Scientist: A glutamate on a loop just past a helix marks this site on our target, an HTH gntR-type domain-containing protein from Actinomycetes. The binder is an antibody Fv, numbered sequentially along each chain.

The target is: MVERTGRAGYLQIADDLRERIRTGEMAPGSPLPSTARLAETYEVSLGVVKMAVGILRTEGLVVGQQGKGVFVREGAAPEPSGTSEDPLTEIRAALREQSRRIERLEATVAELGGRSASAKK

The starting heavy and light chains are: VH: EVQLVQSGAEVKKPGESLKISCKGSGYIFFVYYIGWVRQMPGKGLEWMGDIFPKKSTTTYSEKFKVQVTISADKSISTAYLQWSSLKASDTAMYYCARLDIGPMDPSLKWFQYWGQGTLVTVSS VL: DIVMTQTPLSLSVTPGQPASISCRSSQSLVNSNGNNNLHWYLQKPGQSPQLLIYKASSRFSGVPDRFSGSGSGTDFTLKISRVEAEDVGVYYCSQHLDGRATFGQGTKVEIK

Co-folded model of the target and the binder:
């Protein structure tokens, strides 16, 4: 089950999937499991999964293909070449850095919101 | 940051029981296998077994299946290795490790992140 | 159990020179999906093991490109193109086919 440690569940799921893409476990061009399968795996609602996948889509790590599902975008995993001068590679690195910054901000906001919600219950 | 933090070193006598722990943090604990690996002093690595906490399914090395019990409590993100009766030959370093699975190939596994180890010394 | 045999068991390498470690399995490590279930780990002095190469040839994130893995079936090789001081330690190959793992004996790499 997804931990309730002050970080929103969809952020934790996005982190897990991002790591699998970064390490190459989910290879470029390969499909993600369906929303229903991810919801079962992480024991969360479909909506939480959709939010997590939405973050990965915003980061440029996955793409939707109409009628075929969601796939890891070509070039999403770290390139084995340490000498790539491709401008897209540099932009991708910058986006990952900005996404990490956004993650920290969203985690802080979620913790503040979670404290408010906990206090009401 | 993914971390596996193991319980502290143990000094025990033959015949005593022992349960050591491995707490995972920085990731979703229950969707990864946790494996246990023994390293006897000055020797190589030996896989003891693993557990998938989501389903509590375990697989043991034939060498260790009657000697240890592997368990997990996913509510506290912790895996355990347990002996009912220690022997002097159980003196070793014990590592836990997060075992990653190929997302489209469940038979493909490797030890991606490792705990710091727990030294167990069994002597009379 | 699948027996993993490493050669050599010890290497002494001049800094900047290449090193090569062989790993042989007692049976094919190719699974039904065509993947080689062979992985390489480094244990530096006083540290836990760390993953270097998975699936015979895939470098783990953050592993320098001077490390490369090759081979298929039963014969695998780890190469370090230029050994550095931080590369000292014991290198292990491992398989995890059919839910059961075994490790090679380890190859100790030293600088000399």
């Amino acid at each position: 089950m997804v931990e309730r440690t002050g970080r929103a569940g969809y952020l934790q799921i996005a982190d897990d999937l991002r790591e699998r893409i970064r390490t190459g476990e989910m290879a470029p061009g390969s499909p993600l499991p369906s929303t229903a399968r991810l919801a079962e795996t992480y024991e969360v609602s479909l909506g939480v999964v959709k939010m997590a996948v939405g973050i990965l889509r915003t980061e440029g790590l996955v793409v939707g293909q109409q009628g075929k599902g969601v796939f890891v975008r070509e070039g999403a995993a770290p390139e084995p070449s340490g000498t790539s001068e491709d401008p897209l590679t540099e932009i991708r690195a910058a986006l990952r850095e900005q996404s990490r910054r956004i993650e920290r901000l969203e985690a802080t906001v979620a913790e503040l919101g979670g404290r408010s919600a906990s206090a009401k219950k | 940051e993914v971390q596996l933090v193991q319980s502290g070193a143990e000094v025990k006598k033959p015949g005593e029981s022992l349960k050591i722990s491995c707490k995972g943090s920085g990731y979703i604990f229950f969707v990864y296998y946790i494996g246990w690996v023994r390293q006897m002093p000055g020797k190589g690595l030996e896989w003891m077994g693993d557990i998938f906490p989501k389903k509590s399914t375990t697989t043991y090395s034939e060498k260790f299946k009657v000697q240890v019990t592997i368990s997990a409590d996913k509510s506290i993100s912790t895996a355990y290795l347990q002996w009912s009766s220690l022997k002097a030959s159980d003196t070793a370093m014990y590592y836990c490790a997060r075992l990653d699975i190929g997302p489209m190939d469940p038979s493909l596994k490797w030890f991606q992140y490792w705990g710091q180890g727990t030294l167990v010394t069994v002597s009379s | 159990d699948i027996v993993m045999t490493q050669t050599p068991l010890s290497l002494s390498v001049t800094p900047g020179q290449p090193a090569s470690i062989s790993c042989r399995s007692s049976q094919s490590l190719v699974n039904s999906n065509g993947n080689n279930n062979l992985h390489w780990y480094l244990q530096k002095p006083g540290q836990s093991p760390q993953l270097l190469i998975y699936k015979a040839s895939s470098r783990f994130s953050g592993v320098p490109d001077r490390f490369s893995g090759s081979g298929s079936g039963t014969d695998f090789t780890l190469k370090i193109s230029r050994v550095e001081a931080e590369d000292v330690g014991v290198y292990y190959c491992s398989q995890h086919l059919d839910g059961r793992a075994t490790f090679g004996q380890g190859t100790k790499v030293e600088i000399k």

Colleague: Every structure and every change in binding here is a prediction, not a measurement. Each mutant is compared with the working design, the best so far.

Scientist: Does heavy Phe30 to Ser improve binding?

Colleague: No, it makes predicted binding far worse. In CDR-H1, the ring rests against target Met1, Tyr42 and Glu43. The mutant has no reliable placement, but serine is probably too small and polar to cover that patch.

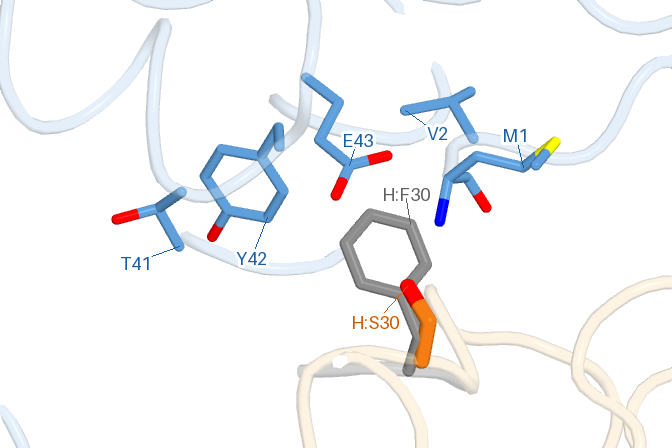
Heavy Phe30 to Ser near target Met1, Tyr42 and Glu43, with the old side chain gray, the new one orange and target residues blue. Each close-up shows one of several predicted models, with close polar atoms joined by dashes; the description keeps to bonds found in a majority of the models.

Scientist: If light Phe60 to Arg goes in, is the complex more or less stable?

Colleague: About equally stable, as modelled. This CDR-L2 phenylalanine touches target Thr23, whereas arginine finds no lasting partner and the binder shifts. That contact seems dispensable, though we keep Phe60.

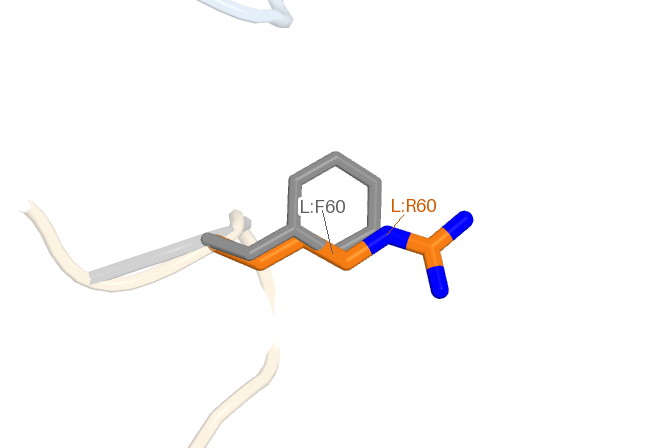
Light Phe60 to Arg, with no target residue near enough to draw.

Scientist: Suppose I claim heavy Tyr32 to Phe makes a better binder. Do you agree?

Colleague: I disagree; it is predicted to bind far worse. This CDR-H1 tyrosine lies against target Asp16 and Arg20 and hydrogen-bonds to both. The mutant's pose is uncertain, but phenylalanine lacks only the hydroxyl, suggesting those bonds matter.

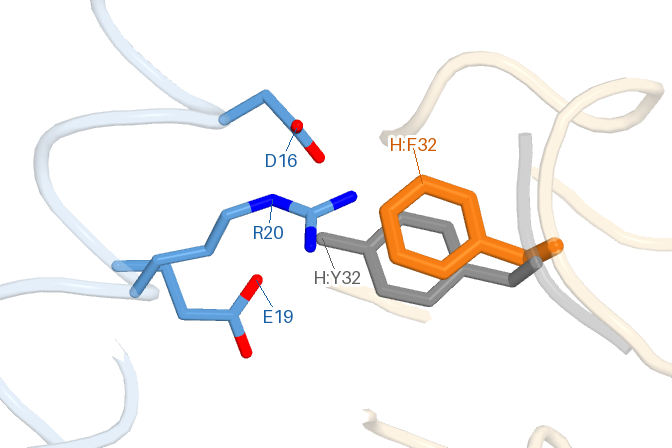
Heavy Tyr32 to Phe beside target Asp16, Glu19 and Arg20.

Scientist: What happens with heavy Phe30 to Ser plus heavy Ile101 to Thr?

Colleague: Predicted binding drops sharply. Ile101, in CDR-H3, only grazes target Arg20 and Glu25, and the mutant's contacts are unresolved. Ser30 alone is already very costly, so the threonine's effect is unknown.

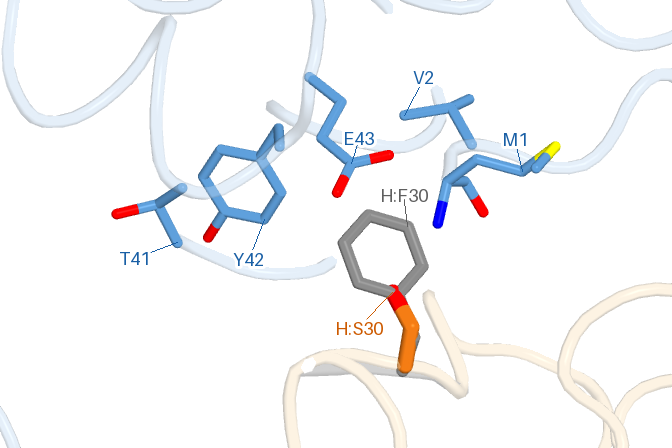
Heavy Phe30 to Ser among target Met1, Val2, Tyr42 and Glu43.

Scientist: Is heavy Arg98 to Lys an upgrade?

Colleague: No, it is a sideways move in the prediction, so Arg98 stays. This CDR-H3 arginine forms a salt bridge with target Glu19. Lysine keeps the charge but loses the bridge, and heavy Tyr113 loses its hydrogen bond to the same glutamate. The contacts don't explain why this costs so little.

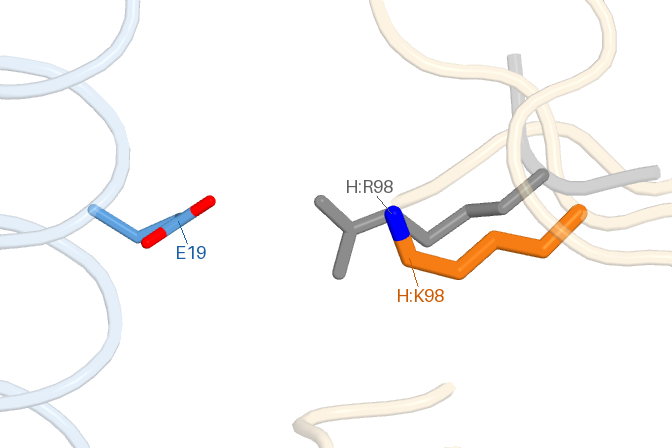
Heavy Arg98 to Lys near target Glu19.

Scientist: Does heavy Pro103 to Glu improve binding?

Colleague: No, computed binding is far worse. The CDR-H3 proline sits against target Glu25, our loop glutamate, and Met26. No trustworthy pose emerges for the mutant. With heavy Asp100 already near Glu25, another acid may add repulsion, or the longer side chain may not fit.

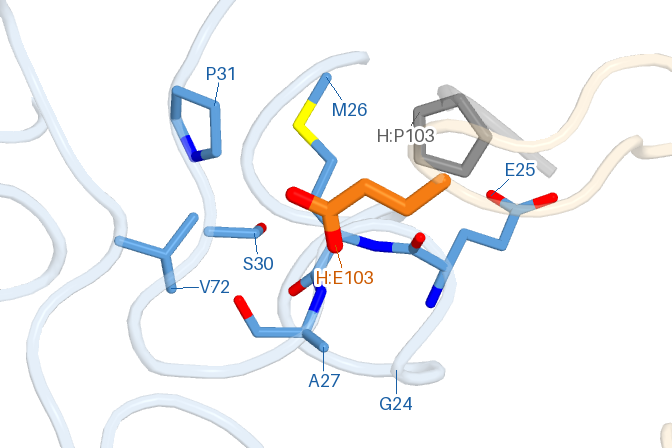
Heavy Pro103 to Glu by target Glu25, Met26 and Ala27.

Scientist: With heavy Ile28 to Phe and light Phe60 to Tyr, is the complex more or less stable?

Colleague: Much less stable, by prediction. Ile28, in CDR-H1, nestles among target Gln12, Ile13 and Tyr42, while light Phe60 meets target Thr23. Neither replacement can be placed reliably. A ring may crowd the isoleucine's niche, but the two effects can't be separated.

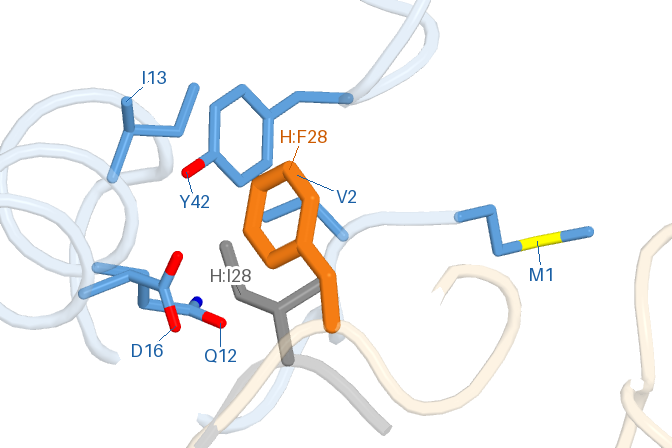
Heavy Ile28 to Phe among target Gln12, Ile13 and Tyr42.

Scientist: Say I claim light Tyr54 to Ser with light Ser61 to Trp makes a better binder. Do you agree?

Colleague: I agree, it is predicted to bind better, and it becomes the working design. Framework position 54 gives up its hydrogen bond to the backbone of target Thr23. In CDR-L2, Ser61 only brushes target Arg22, whereas tryptophan spreads across Arg22, Thr23 and Pro78. Elsewhere, heavy Lys54 gains hydrogen bonds to the backbone of target Glu40 and Thr41, and heavy Lys74 loses its salt bridge to target Glu43. The broad ring plausibly helps, though neither mutation is tested alone.

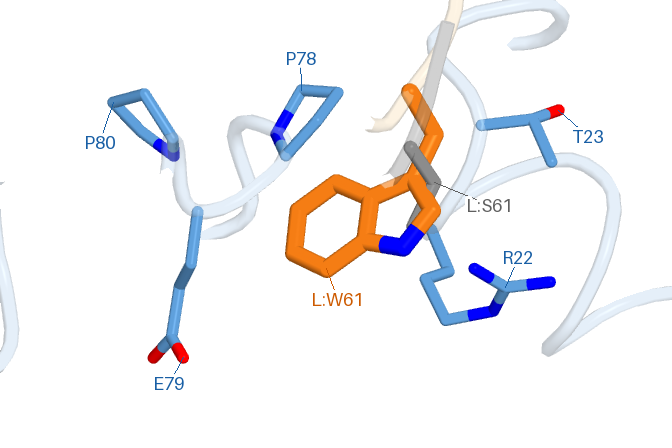
Light Ser61 to Trp beside target Arg22, Thr23 and Pro78.

Scientist: What happens with heavy Tyr32 to Phe on this background?

Colleague: Expected binding again falls steeply. The mutant can't be positioned with confidence, and the missing hydroxyl, which bonds to the target helix, remains the likely cause.

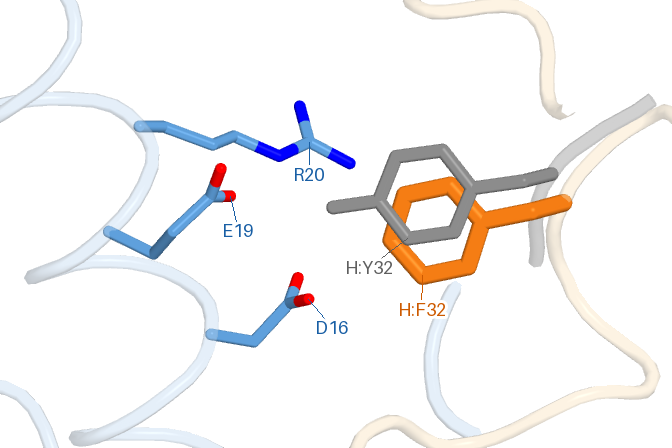
Heavy Tyr32 to Phe facing target Asp16, Glu19 and Arg20.

Scientist: Is light Trp61 to Glu an upgrade?

Colleague: No, it is a large predicted downgrade. The ring covering target Arg22, Thr23 and Pro78 is gone, and no dependable pose results. Glutamate could in principle pair with the arginine, but broad packing seems to suit this spot better.

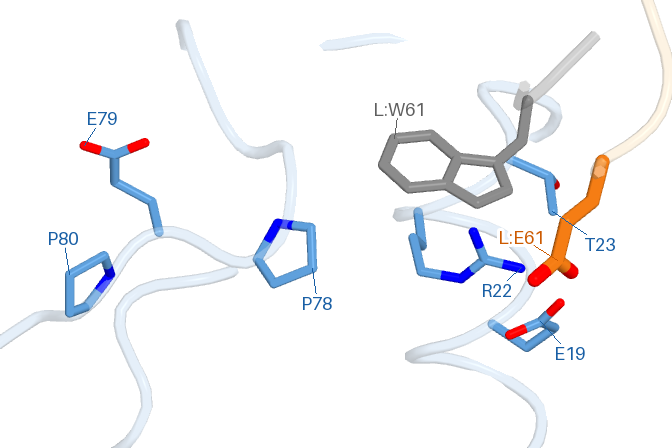
Light Trp61 to Glu near target Glu19, Arg22, Thr23 and Pro78.

Scientist: Does heavy Asp100 to Gly improve binding?

Colleague: Yes, predicted binding improves, and Gly100 joins the working design. The CDR-H3 aspartate presses its negative charge close to target Glu25. Glycine hardly reaches that residue, and the backbone of heavy Ile101 gains a hydrogen bond to it. Heavy Lys54 also gains a salt bridge with target Glu40. Relief of repulsion is a likely reason, perhaps helped by the extra room.

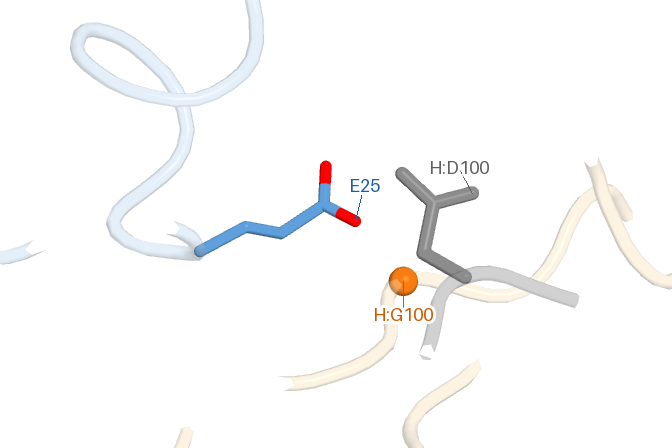
Heavy Asp100 to Gly next to target Glu25.

Scientist: If heavy Phe30 to Val and heavy Met104 to Glu go in, is the complex more or less stable?

Colleague: Less stable, as computed. The binder shifts, and valine keeps target Met1 but loses Tyr42 and Glu43. In CDR-H3, Met104 skims target Pro31 and Arg37, while glutamate settles against Pro31. The lost ring fits the serine result, but either mutation could contribute.

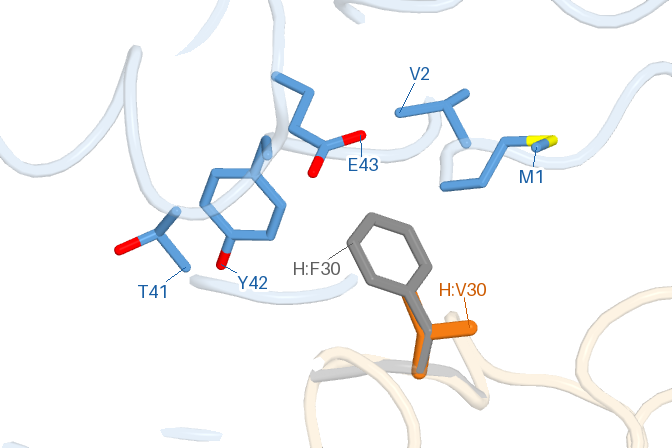
Heavy Phe30 to Val near target Met1, Tyr42 and Glu43.

Scientist: Suppose I claim heavy Gly100 to Tyr binds better. Do you agree?

Colleague: I disagree; modelled binding is far worse. Unlike glycine, tyrosine leans on target Glu25 and hydrogen-bonds to its backbone. But the binder moves, heavy Ile101 loses its bond to Glu25, and heavy Phe30 leaves target Met1. Even uncharged bulk here seems to cost more than it adds.

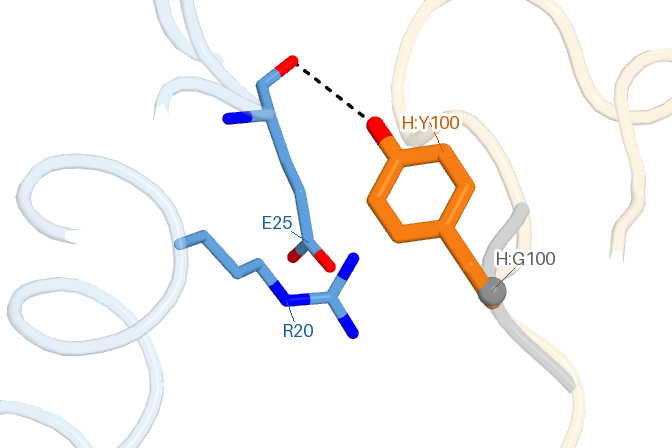
Heavy Gly100 to Tyr beside target Arg20 and Glu25.

Scientist: What happens with heavy Pro103 to Asp?

Colleague: Predicted binding goes up, and the mutation is kept. The pose adjusts, and proline's packing against target Glu25 and Met26 gives way to a backbone-to-backbone hydrogen bond with Glu25. Heavy Met104 now covers Met26. Proline has no backbone NH to donate, which may explain the gain. Glutamate has one too, yet fares badly, perhaps because it is longer or because that mutant still carries heavy Asp100.

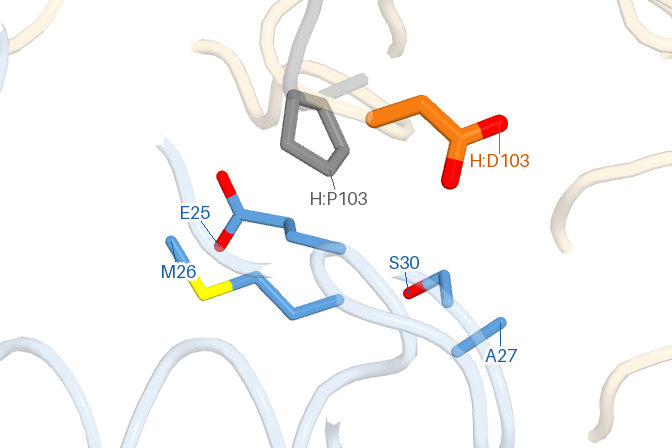
Heavy Pro103 to Asp by target Glu25, Met26, Ala27 and Ser30.

Scientist: Which design is best overall?

Colleague: The one combining light Tyr54 to Ser, light Ser61 to Trp, heavy Asp100 to Gly and heavy Pro103 to Asp. It is predicted to bind far better than the start.

Its chains are: VH: EVQLVQSGAEVKKPGESLKISCKGSGYIFFVYYIGWVRQMPGKGLEWMGDIFPKKSTTTYSEKFKVQVTISADKSISTAYLQWSSLKASDTAMYYCARLGIGDMDPSLKWFQYWGQGTLVTVSS VL: DIVMTQTPLSLSVTPGQPASISCRSSQSLVNSNGNNNLHWYLQKPGQSPQLLISKASSRFWGVPDRFSGSGSGTDFTLKISRVEAEDVGVYYCSQHLDGRATFGQGTKVEIK

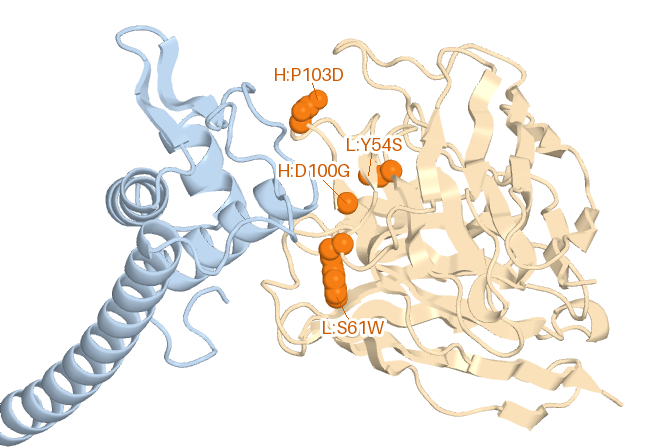
The whole final complex, with the target pale blue, the binder pale orange and side chains that differ from the start as orange spheres.

Scientist: So what does this target want from a binder?

Colleague: The predictions favor two aromatic anchors in CDR-H1: heavy Phe30 against target Met1, Tyr42 and Glu43, and heavy Tyr32 with its hydroxyl on target Asp16. Heavy Ile28 looks worth keeping beside them, and light Trp61 supplies a broad ring against target Arg22. Heavy Lys54 pairs with target Glu40 and Glu43, though no mutant tests it.

Around target Glu25, they favor backbone hydrogen bonds from heavy positions 101 and 103, with glycine at 100 and aspartate at 103. Heavy Arg98 and light Phe60 seem more forgiving. They argue against shrinking heavy Phe30, removing the hydroxyl of heavy Tyr32, putting an acid or a large ring at heavy 100, and placing glutamate at light 61 or, at least alongside Asp100, at heavy 103.